# A nanobody on SecB, one replacement at a time

The target is SecB from Ignatzschineria, a bacterial chaperone that keeps newly made proteins fit for export; the sequence shown may be one domain of it. The binder is a nanobody. Every structure and every outcome below is computed, and none has been measured at the bench. Numbering simply runs along each chain as shown.

Target: MSETNQTNEVNQENQASFDILRIYTKNVSLESPSTPEIFKMEVQPEIQIQLSNEEREIEPGIHEVALKVTVTAKSEDKIMFIAEVEQAGLFQLVNFPAEQLQAIRGGYCPNILYPYARQSLDNLISKGGFPPVILSPINFEAVYAERQAQMRADAENMDA

Starting binder: QVQLVESGGGVVQPGRSLRLSCAASGSTSSLYAMGWYRQAPGKQRELVASIYIRSGDTNYADSVKGRFTISRDNSKNTMYLQMNSLKPEDTAVYYCYAVTMRILSVNEVILNRYWGQGTQVTVSS

Computed backbone of the complex, before any changes:
Amino acid sequence: MSETNQTNEVNQENQASFDILRIYTKNVSLESPSTPEIFKMEVQPEIQIQLSNEEREIEPGIHEVALKVTVTAKSEDKIMFIAEVEQAGLFQLVNFPAEQLQAIRGGYCPNILYPYARQSLDNLISKGGFPPVILSPINFEAVYAERQAQMRADAENMDA
Amino acid sequence: QVQLVESGGGVVQPGRSLRLSCAASGSTSSLYAMGWYRQAPGKQRELVASIYIRSGDTNYADSVKGRFTISRDNSKNTMYLQMNSLKPEDTAVYYCYAVTMRILSVNEVILNRYWGQGTQVTVSS
């Protein structure tokens, strides 16, 4: 009787847990170096998106994940605008195995942050006087998996 | 630098089918996703369907689920949209798009988006 209860209590105390404590914007910027002349151009802009993320453990089990999204729009080799948002969150990540923790911080957490960053980017682009930019859906877990696959391939080549 | 060329648009009666093609050329080794958007007169461009290159996972707008099928021929870098049971509401210019992904570092990736020129689909009796 007592052994069964002790085993169950230990397992409950060691269960992995995930919580969102806070979501916040760390930085926003907009640059439009070719205005007002760029407004005369009606060519569909080329869109480049640069994604960068940083993670740090600020207290035991509490991690800041920051997703920086930089959208560069060009028309005929001229920069129409550069819009950037750094969107962050505080996440409580307790009792995850190390590999799972990295996947959560590198893929799952950015997926949570991206809609907030996207809304901020849409607002910035509108404030710049530009028409809406269609941002393709991004699956950050798929991006994370692709990065991990490339890093494994690179490590295997270096071991040769 | 990816170039996209659409084909297969035209005029059809309601209930009929069309198949759109999109051929990708240029720097295609870094393709991450491809898909179709459409834009009807006076409306915003909307996502129709997409496909992720590595996983093959697909995504569809609710308005086309069960009627449209996106597919890809990896050997030719050609994407298709099979459009069955066409309705007048499907009338639009259909644009192919592609996204390339380049990994710069452990923490940085770059996505570039490319559009095709568009192909007209008209569904009317």
């Amino acid at each position: 009787m007592s052994e069964t209860n002790q085993t169950n209590e230990v397992n409950q105390e060691n269960q992995a847990s995930f919580d969102i404590l806070r979501i916040y914007t760390k930085n926003v910027s907009l640059e439009s170096p070719s205005t007002p002349e760029i407004f005369k151009m009606e060519v569909q802009p080329e869109i480049q998106i640069q994604l960068s993320n940083e993670e740090r453990e600020i207290e035991p089990g509490i991690h800041e994940v920051a997703l920086k999204v930089t959208v560069t729009a060009k028309s005929e080799d001229k920069i129409m605008f550069i819009a950037e948002v750094e969107q962050a969150g505080l996440f409580q990540l307790v009792n995850f195995p190390a590999e799972q923790l990295q996947a959560i911080r590198g893929g799952y957490c950015p997926n949570i942050l991206y809609p907030y960053a996207r809304q901020s980017l849409d607002n910035l682009i509108s404030k710049g006087g530009f028409p809406p930019v269609i941002l393709s859906p991004i699956n950050f877990e798929a991006v994370y998996a692709e990065r991990q696959a490339q890093m494994r391939a690179d490590a295997e080549n270096m071991d040769a | 630098q990816v170039q996209l060329v659409e084909s297969g648009g035209g005029v059809v009666q309601p209930g009929r089918s069309l198949r759109l093609s999109c051929a990708a050329s240029g720097s295609t080794s870094s393709l991450y996703a491809m898909g179709w958007y459409r834009q009807a007169p006076g409306k915003q461009r909307e996502l129709v369907a997409s496909i992720y290159i590595r996983s093959g996972d697909t995504n569809y707008a609710d308005s086309v689920k069960g009627r449209f099928t996106i597919s890809r021929d990896n050997s030719k870098n050609t994407m298709y949209l099979q459009m069955n049971s066409l309705k007048p509401e499907d009338t639009a210019v259909y644009y192919c798009y592609a996204v390339t992904m380049r990994i710069l570092s452990v923490n940085e990736v770059i996505l570039n988006r490319y559009w095709g020129q568009g192909t007209q689909v008209t569904v009317s009796s």

## The site

The modelled site on the target has three parts: a strand from I47 to E54, a loop from I134 to N139, and a helical face that includes A142, V143, E146, R147 and Q150. It mixes greasy patches with charge, since E146 is acidic and R147 basic.

The binder's CDR3 lies along the strand. Its N107, V109, L111 and R113 pair backbone to backbone with the target's N53, L51, I49 and I47. Side chains fill in around that ladder: L111 packs on L51 and I138, V109 on L51, V143 and R147. From CDR1, Y32 packs on V143, and from CDR2, R54 forms a salt bridge with E146.

Each mutant below is compared with the incumbent, the best design so far, which at the outset is the starting binder.

## V99->R + E108->D

The V99->R + E108->D mutant is predicted to bind the target less avidly than the incumbent, which stays. In the incumbent, V99 only grazes the target's S136, while E108 hydrogen-bonds to Q50. With both replacements the model no longer places the binder reliably, so there are no new contacts to read. Arginine is much larger than valine and charged, which may disturb a close fit, but the pair cannot be separated.

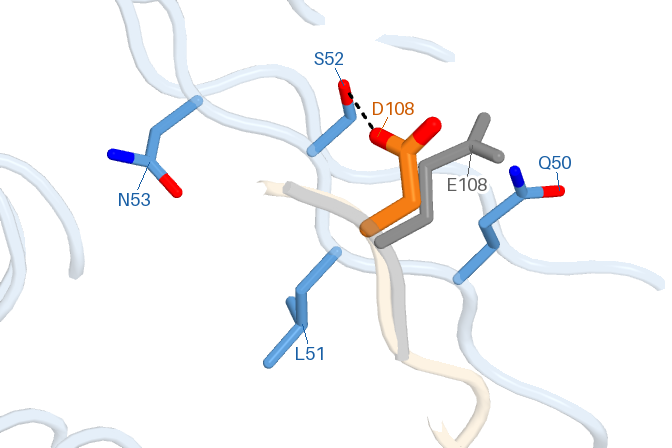
Close-up of E108->D on the binder, with Q50, L51, S52 and N53 of the target; the old side chain is gray, the new one orange and the target's residues blue. The close-ups each come from a single predicted structure, whose polar contacts are dashed; only those that persist from model to model count as bonds in the text.

## R54->N + I110->V

Where R54->N + I110->V is made, the binder's predicted affinity is preserved, and the incumbent stays. N54 gives up the salt bridge to the target's E146 but keeps a hydrogen bond to it. V110 still packs on Q48 and Q50, as I110 does. Both newcomers probably retain enough of the old chemistry: one stays polar, the other greasy.

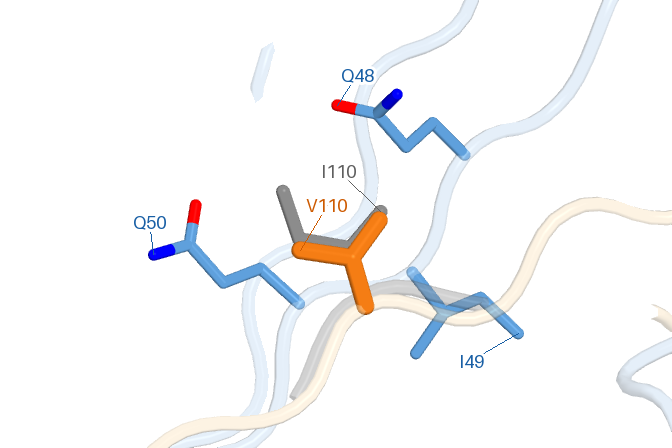
Close-up of I110->V on the binder, with Q48, I49 and Q50 of the target.

## N107->H + N112->M

Predicted binding by the N107->H + N112->M mutant resembles that of the incumbent, which is kept. H107 holds the backbone pairing with the target's N53 and adds a side-chain hydrogen bond to that residue's backbone. M112 exchanges N112's hydrogen bond to Q48 for packing on E46 and Q48. The likely reading is a fair trade of polar contact for greasy contact.

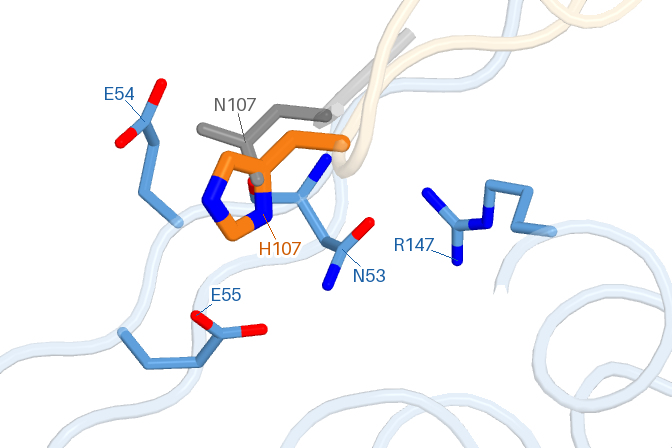
Close-up of N107->H on the binder, with N53, E54, E55 and R147 of the target.

## Y52->F + L111->I

In this model, Y52->F + L111->I appears to leave the binder worse at binding the target, so the incumbent stays. Y52 sits in CDR2 and makes only light contact with the target's P137 and N139. L111 is far more engaged, pairing with I49 and packing on L51 and I138. The mutant has no dependable placement, and the contacts cannot say which replacement is responsible.

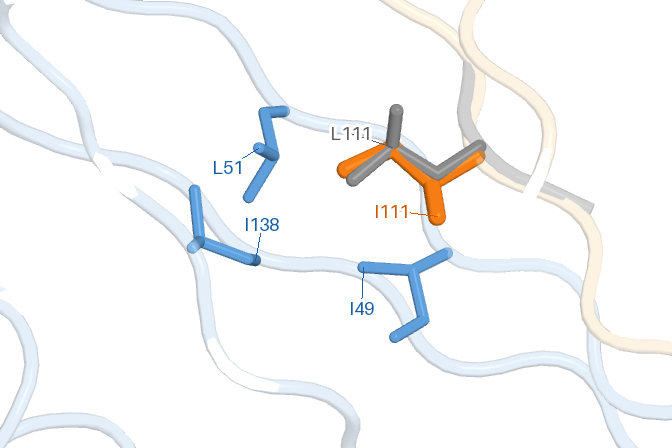
Close-up of L111->I on the binder, with I49, L51 and I138 of the target.

## Y52->F + V109->E

The binder with Y52->F + V109->E is predicted to bind the target more avidly than the incumbent, and it takes over that role. E109 keeps the backbone pairing with the target's L51 and the packing on V143, and adds a salt bridge to R147. F52 now packs properly on P137 and N139. An acid facing a basic residue is a plausible source of the gain, though F52 may share in it. Since Y52->F is tolerated here, suspicion for the previous mutant shifts towards L111->I.

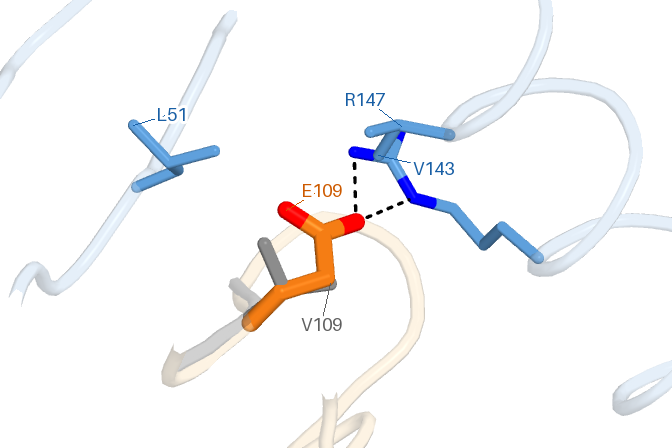
Close-up of V109->E on the binder, with L51, V143 and R147 of the target.

## Y97->R

Judged against the incumbent, Y97->R is predicted to confer diminished binding to the target, and it is dropped. Y97, in CDR3, lightly touches the target's S136 and P137. R97 gains a side-chain hydrogen bond to the backbone of I134, yet the binder's Y37 and R45 lose their packing on I134, and F52 loses N139. One new polar contact probably does not repay the packing lost around it.

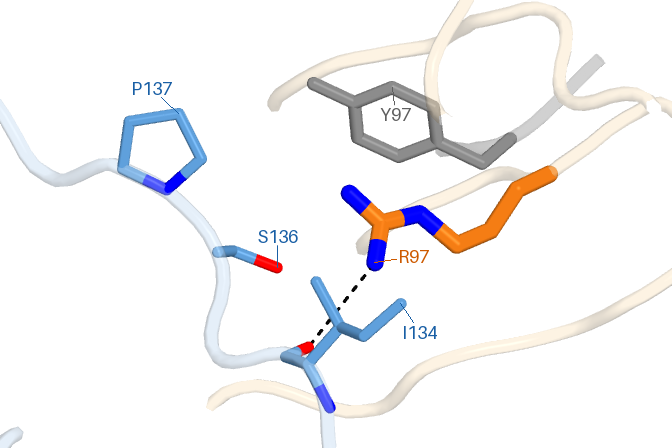
Close-up of Y97->R on the binder, with I134, S136 and P137 of the target.

## A33->N + R113->Q

The A33->N + R113->Q mutant is predicted to bind the target more avidly than the incumbent, and it replaces it. Q113 keeps the backbone pairing with the target's I47 and the side-chain hydrogen bond to the backbone of I134, then adds hydrogen bonds to S136. N33 merely brushes P137. Y97 now packs on S136 and P137, while F52 loses P137. Q113's uncharged, polar side chain seems well matched to this loop, but N33's share is unknown.

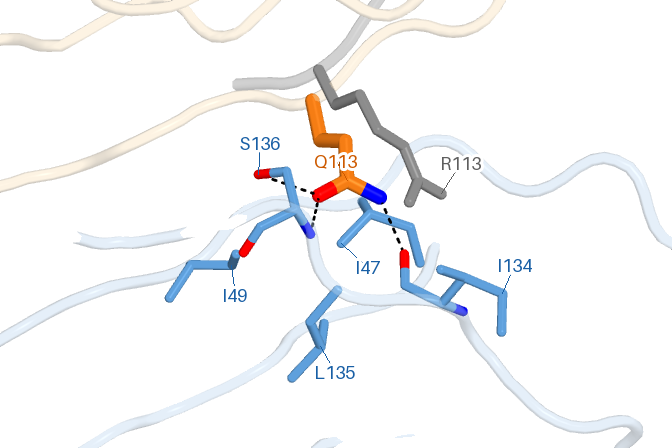
Close-up of R113->Q on the binder, with I47, I49, I134, L135 and S136 of the target.

## S105->D + N107->R

Where S105->D + N107->R is made, the binder's predicted affinity is preserved, and the incumbent stays. R107 keeps its backbone pairing with the target's N53 but swaps the side-chain hydrogen bond there for a salt bridge to E55. D105, like S105, hardly meets R147. The new charge pair perhaps just offsets the hydrogen bond it replaces.

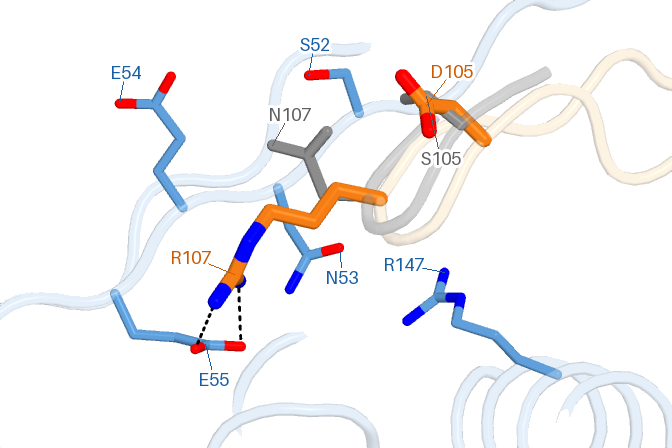
Close-up of N107->R and S105->D on the binder, with S52, N53, E54, E55 and R147 of the target.

## Y32->I + N107->T

Predicted binding by the Y32->I + N107->T mutant trails that of the incumbent, which is kept. Y32 had packed on the target's V143 and hydrogen-bonded to the backbone of N139; I32 keeps only a faint contact with E146. T107 retains the backbone pairing with N53 but not the side-chain hydrogen bond. Losing the aromatic ring and hydroxyl at 32 is the likelier cause, though T107 is not cleared.

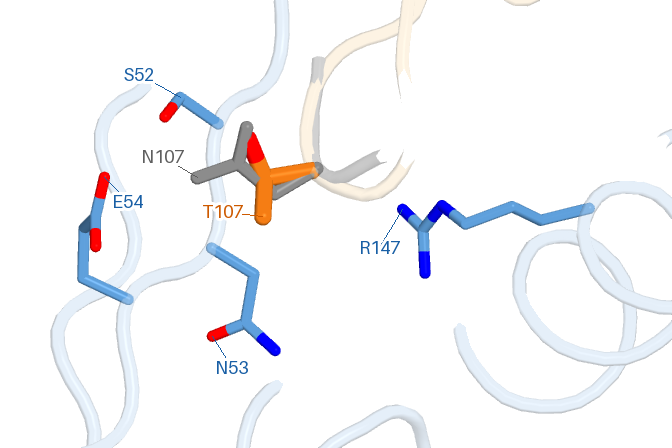
Close-up of N107->T on the binder, with S52, N53, E54 and R147 of the target.

## S105->W + E109->W

In this model, S105->W + E109->W appears to leave the binder worse at binding the target, so the incumbent stays. W109 packs widely, on the target's L51, S52, F140, V143 and R147, and the backbone pairing survives. The salt bridge to R147 does not. W105 finds no lasting contact. Extra surface may not make up for the lost charge pair, but W105 could also contribute.

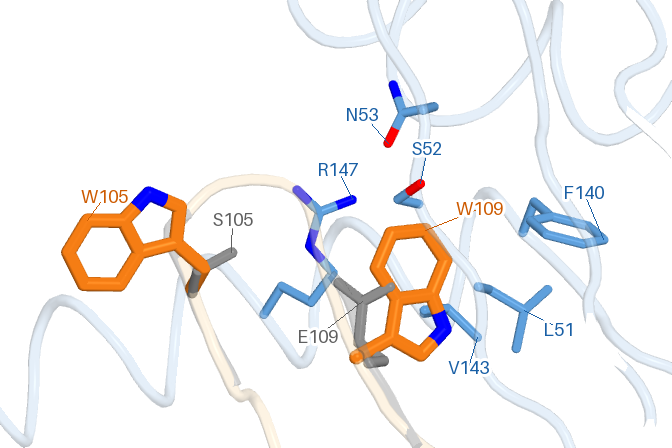
Close-up of E109->W and S105->W on the binder, with L51, S52, N53, F140, V143 and R147 of the target.

## Y32->W + V99->A

The binder with Y32->W + V99->A is predicted to bind the target as avidly as the incumbent, which stays. W32 gives up the hydrogen bond to the backbone of N139 but packs on A142, V143 and E146 of the target. A99 grazes S136 just as V99 does. A broad aromatic ring at 32 probably compensates for the missing hydroxyl.

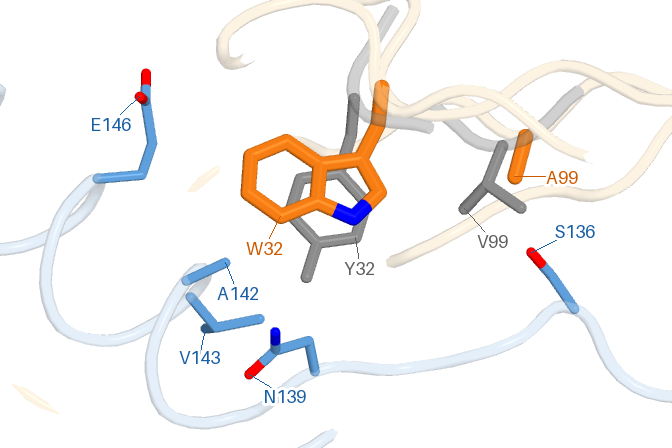
Close-up of Y32->W and V99->A on the binder, with S136, N139, A142, V143 and E146 of the target.

## Y97->F + I103->V

Judged against the incumbent, Y97->F + I103->V is predicted to confer no change in binding to the target, and the incumbent stays. F97 packs on the target's S136 and P137 as Y97 does, and V103 on R147 and Q150 as I103 does. Each replacement stays close in character to the original, which probably explains the level result.

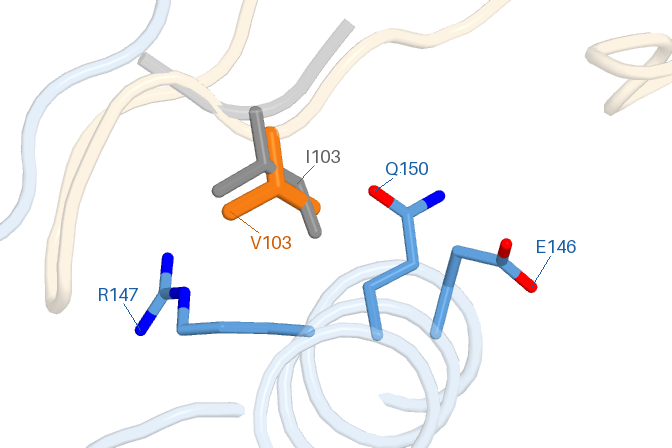
Close-up of I103->V on the binder, with E146, R147 and Q150 of the target.

## S55->I

The S55->I mutant is predicted to bind the target more avidly than the incumbent, and it becomes the new one. S55, in CDR2, has no settled contact; I55 packs on the target's A142. Around it, Y32 also reaches A142, F52 regains P137 and R54 packs on A145. E108 loses its hydrogen bond to Q50 without spoiling the result. A greasy side chain beside an alanine on the helix is the likely benefit.

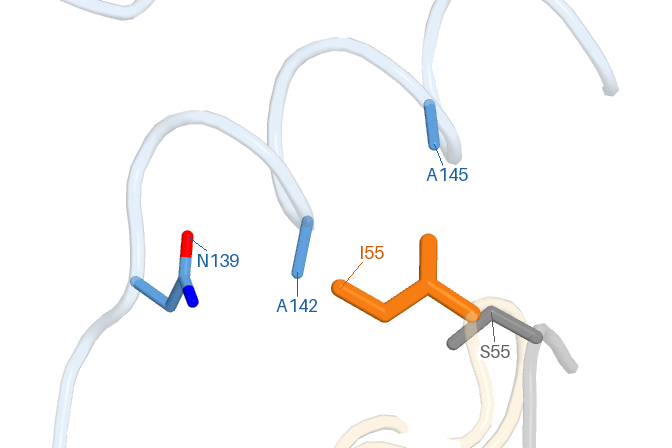
Close-up of S55->I on the binder, with N139, A142 and A145 of the target.

## S30->F + Y32->I

Where S30->F + Y32->I is made, the binder's predicted affinity slips, and the incumbent stays. I32 again loses the hydrogen bond to the backbone of N139, along with packing on A142 and V143, and rests on E146 instead. F30 only skims Q150. The result fits a need for an aromatic residue at 32, although F30 came along with it.

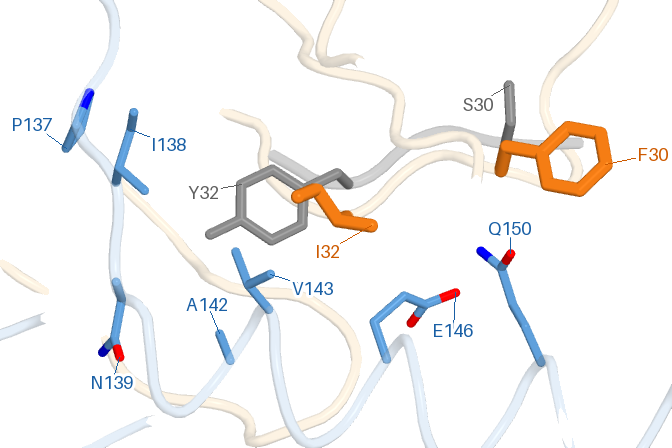
Close-up of Y32->I and S30->F on the binder, with P137, I138, N139, A142, V143, E146 and Q150 of the target.

## F52->Y

Predicted binding by the F52->Y mutant resembles that of the incumbent, which is kept. This restores the original tyrosine. Y52 gains a side-chain hydrogen bond to the backbone of the target's N139 and still packs on N139 and A142, but no longer on P137 and I138. Polar gain and greasy loss appear to balance.

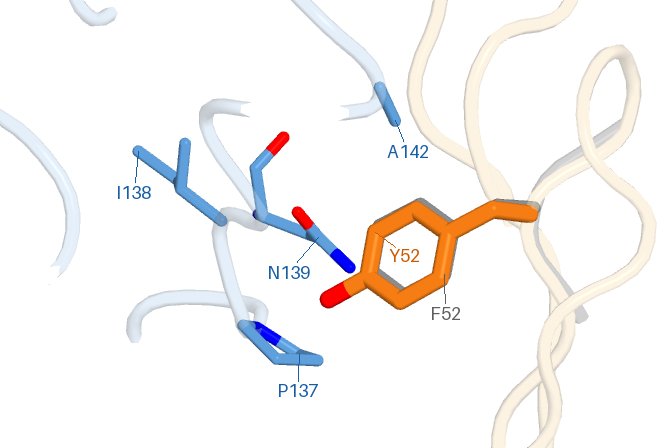
Close-up of F52->Y on the binder, with P137, I138, N139 and A142 of the target.

## E109->D + I110->L

In this model, E109->D + I110->L appears to leave the binder worse at binding the target, so the incumbent stays. D109 keeps both the backbone pairing with L51 and the salt bridge to R147, but loses the packing on V143. L110 covers Q48 and Q50 as before. Aspartate's shorter side chain may be the weakness, though L110 cannot be excluded.

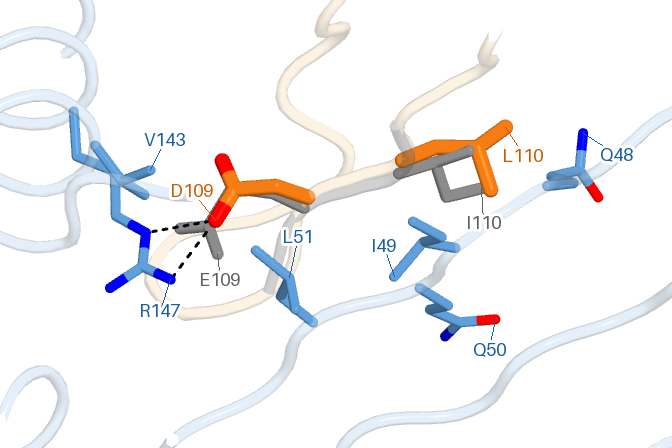
Close-up of E109->D and I110->L on the binder, with Q48, I49, Q50, L51, V143 and R147 of the target.

## L111->W

The binder with L111->W is predicted to bind the target far less avidly than the incumbent, which stays. W111 keeps the pairing with the target's I49 and the packing on L51 and I138, and even adds V143. Elsewhere, Y32 loses N139 and A142, and L47 loses P137. The bulkier ring probably pushes neighbouring parts of the binder out of place.

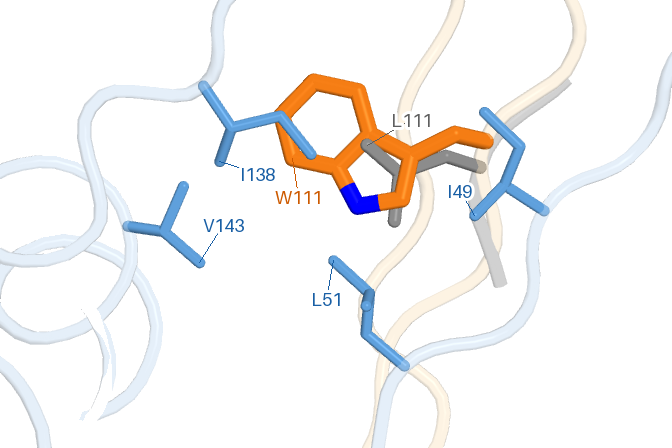
Close-up of L111->W on the binder, with I49, L51, I138 and V143 of the target.

## The final design

The overall best is the S55->I mutant, which also carries A33->N, Y52->F, V109->E and R113->Q. It is predicted to bind far better than the starting binder, and its modelled interface is confident.

Final binder: QVQLVESGGGVVQPGRSLRLSCAASGSTSSLYNMGWYRQAPGKQRELVASIFIRIGDTNYADSVKGRFTISRDNSKNTMYLQMNSLKPEDTAVYYCYAVTMRILSVNEEILNQYWGQGTQVTVSS

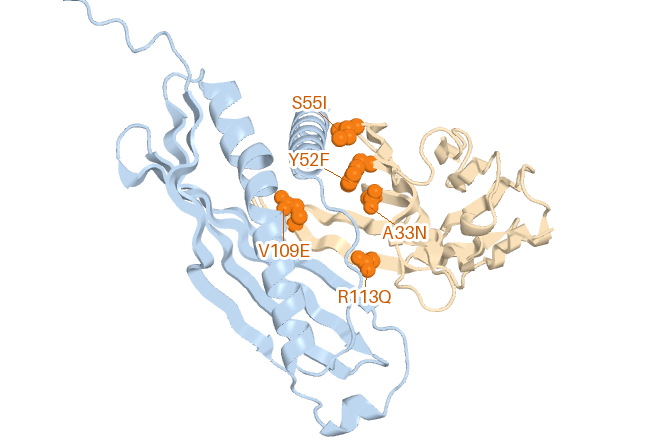
The whole final complex, with the target in pale blue, the binder in pale orange and the side chains that differ from the start as orange spheres.

## What this target wants from a binder

The predictions favor a CDR3 that pairs along the target's I47 to N53 strand, with well-chosen side chains around it. Pairing alone is not enough: several weaker mutants keep it.

At 111, keep leucine. Tryptophan is clearly too much in the model, and isoleucine is suspect, though it was tried only alongside Y52->F. At 109, glutamate looks best, joining a salt bridge to R147 with packing on V143. Valine, tryptophan and aspartate all belong to weaker designs, but never as the only difference.

Over the loop and helix, position 32 favors a large aromatic residue: tyrosine and tryptophan hold up, while isoleucine appears in two weaker mutants, each with a partner. Position 52 accepts phenylalanine or tyrosine. Position 97 accepts either too, but not arginine. Isoleucine at 55 is a clean gain over serine, and glutamine at 113 is promising beside N33.

Other positions are more forgiving. At 107, histidine and arginine do as well as asparagine, while threonine remains unresolved. Valine serves at 103 and 110, methionine at 112, and asparagine at 54, at least in the backgrounds tried.

Avoid, then, trading a fitted side chain for sheer size, or packing around the I134 to P137 loop for a single new polar contact. In these models, new contacts help only when the surrounding ones survive.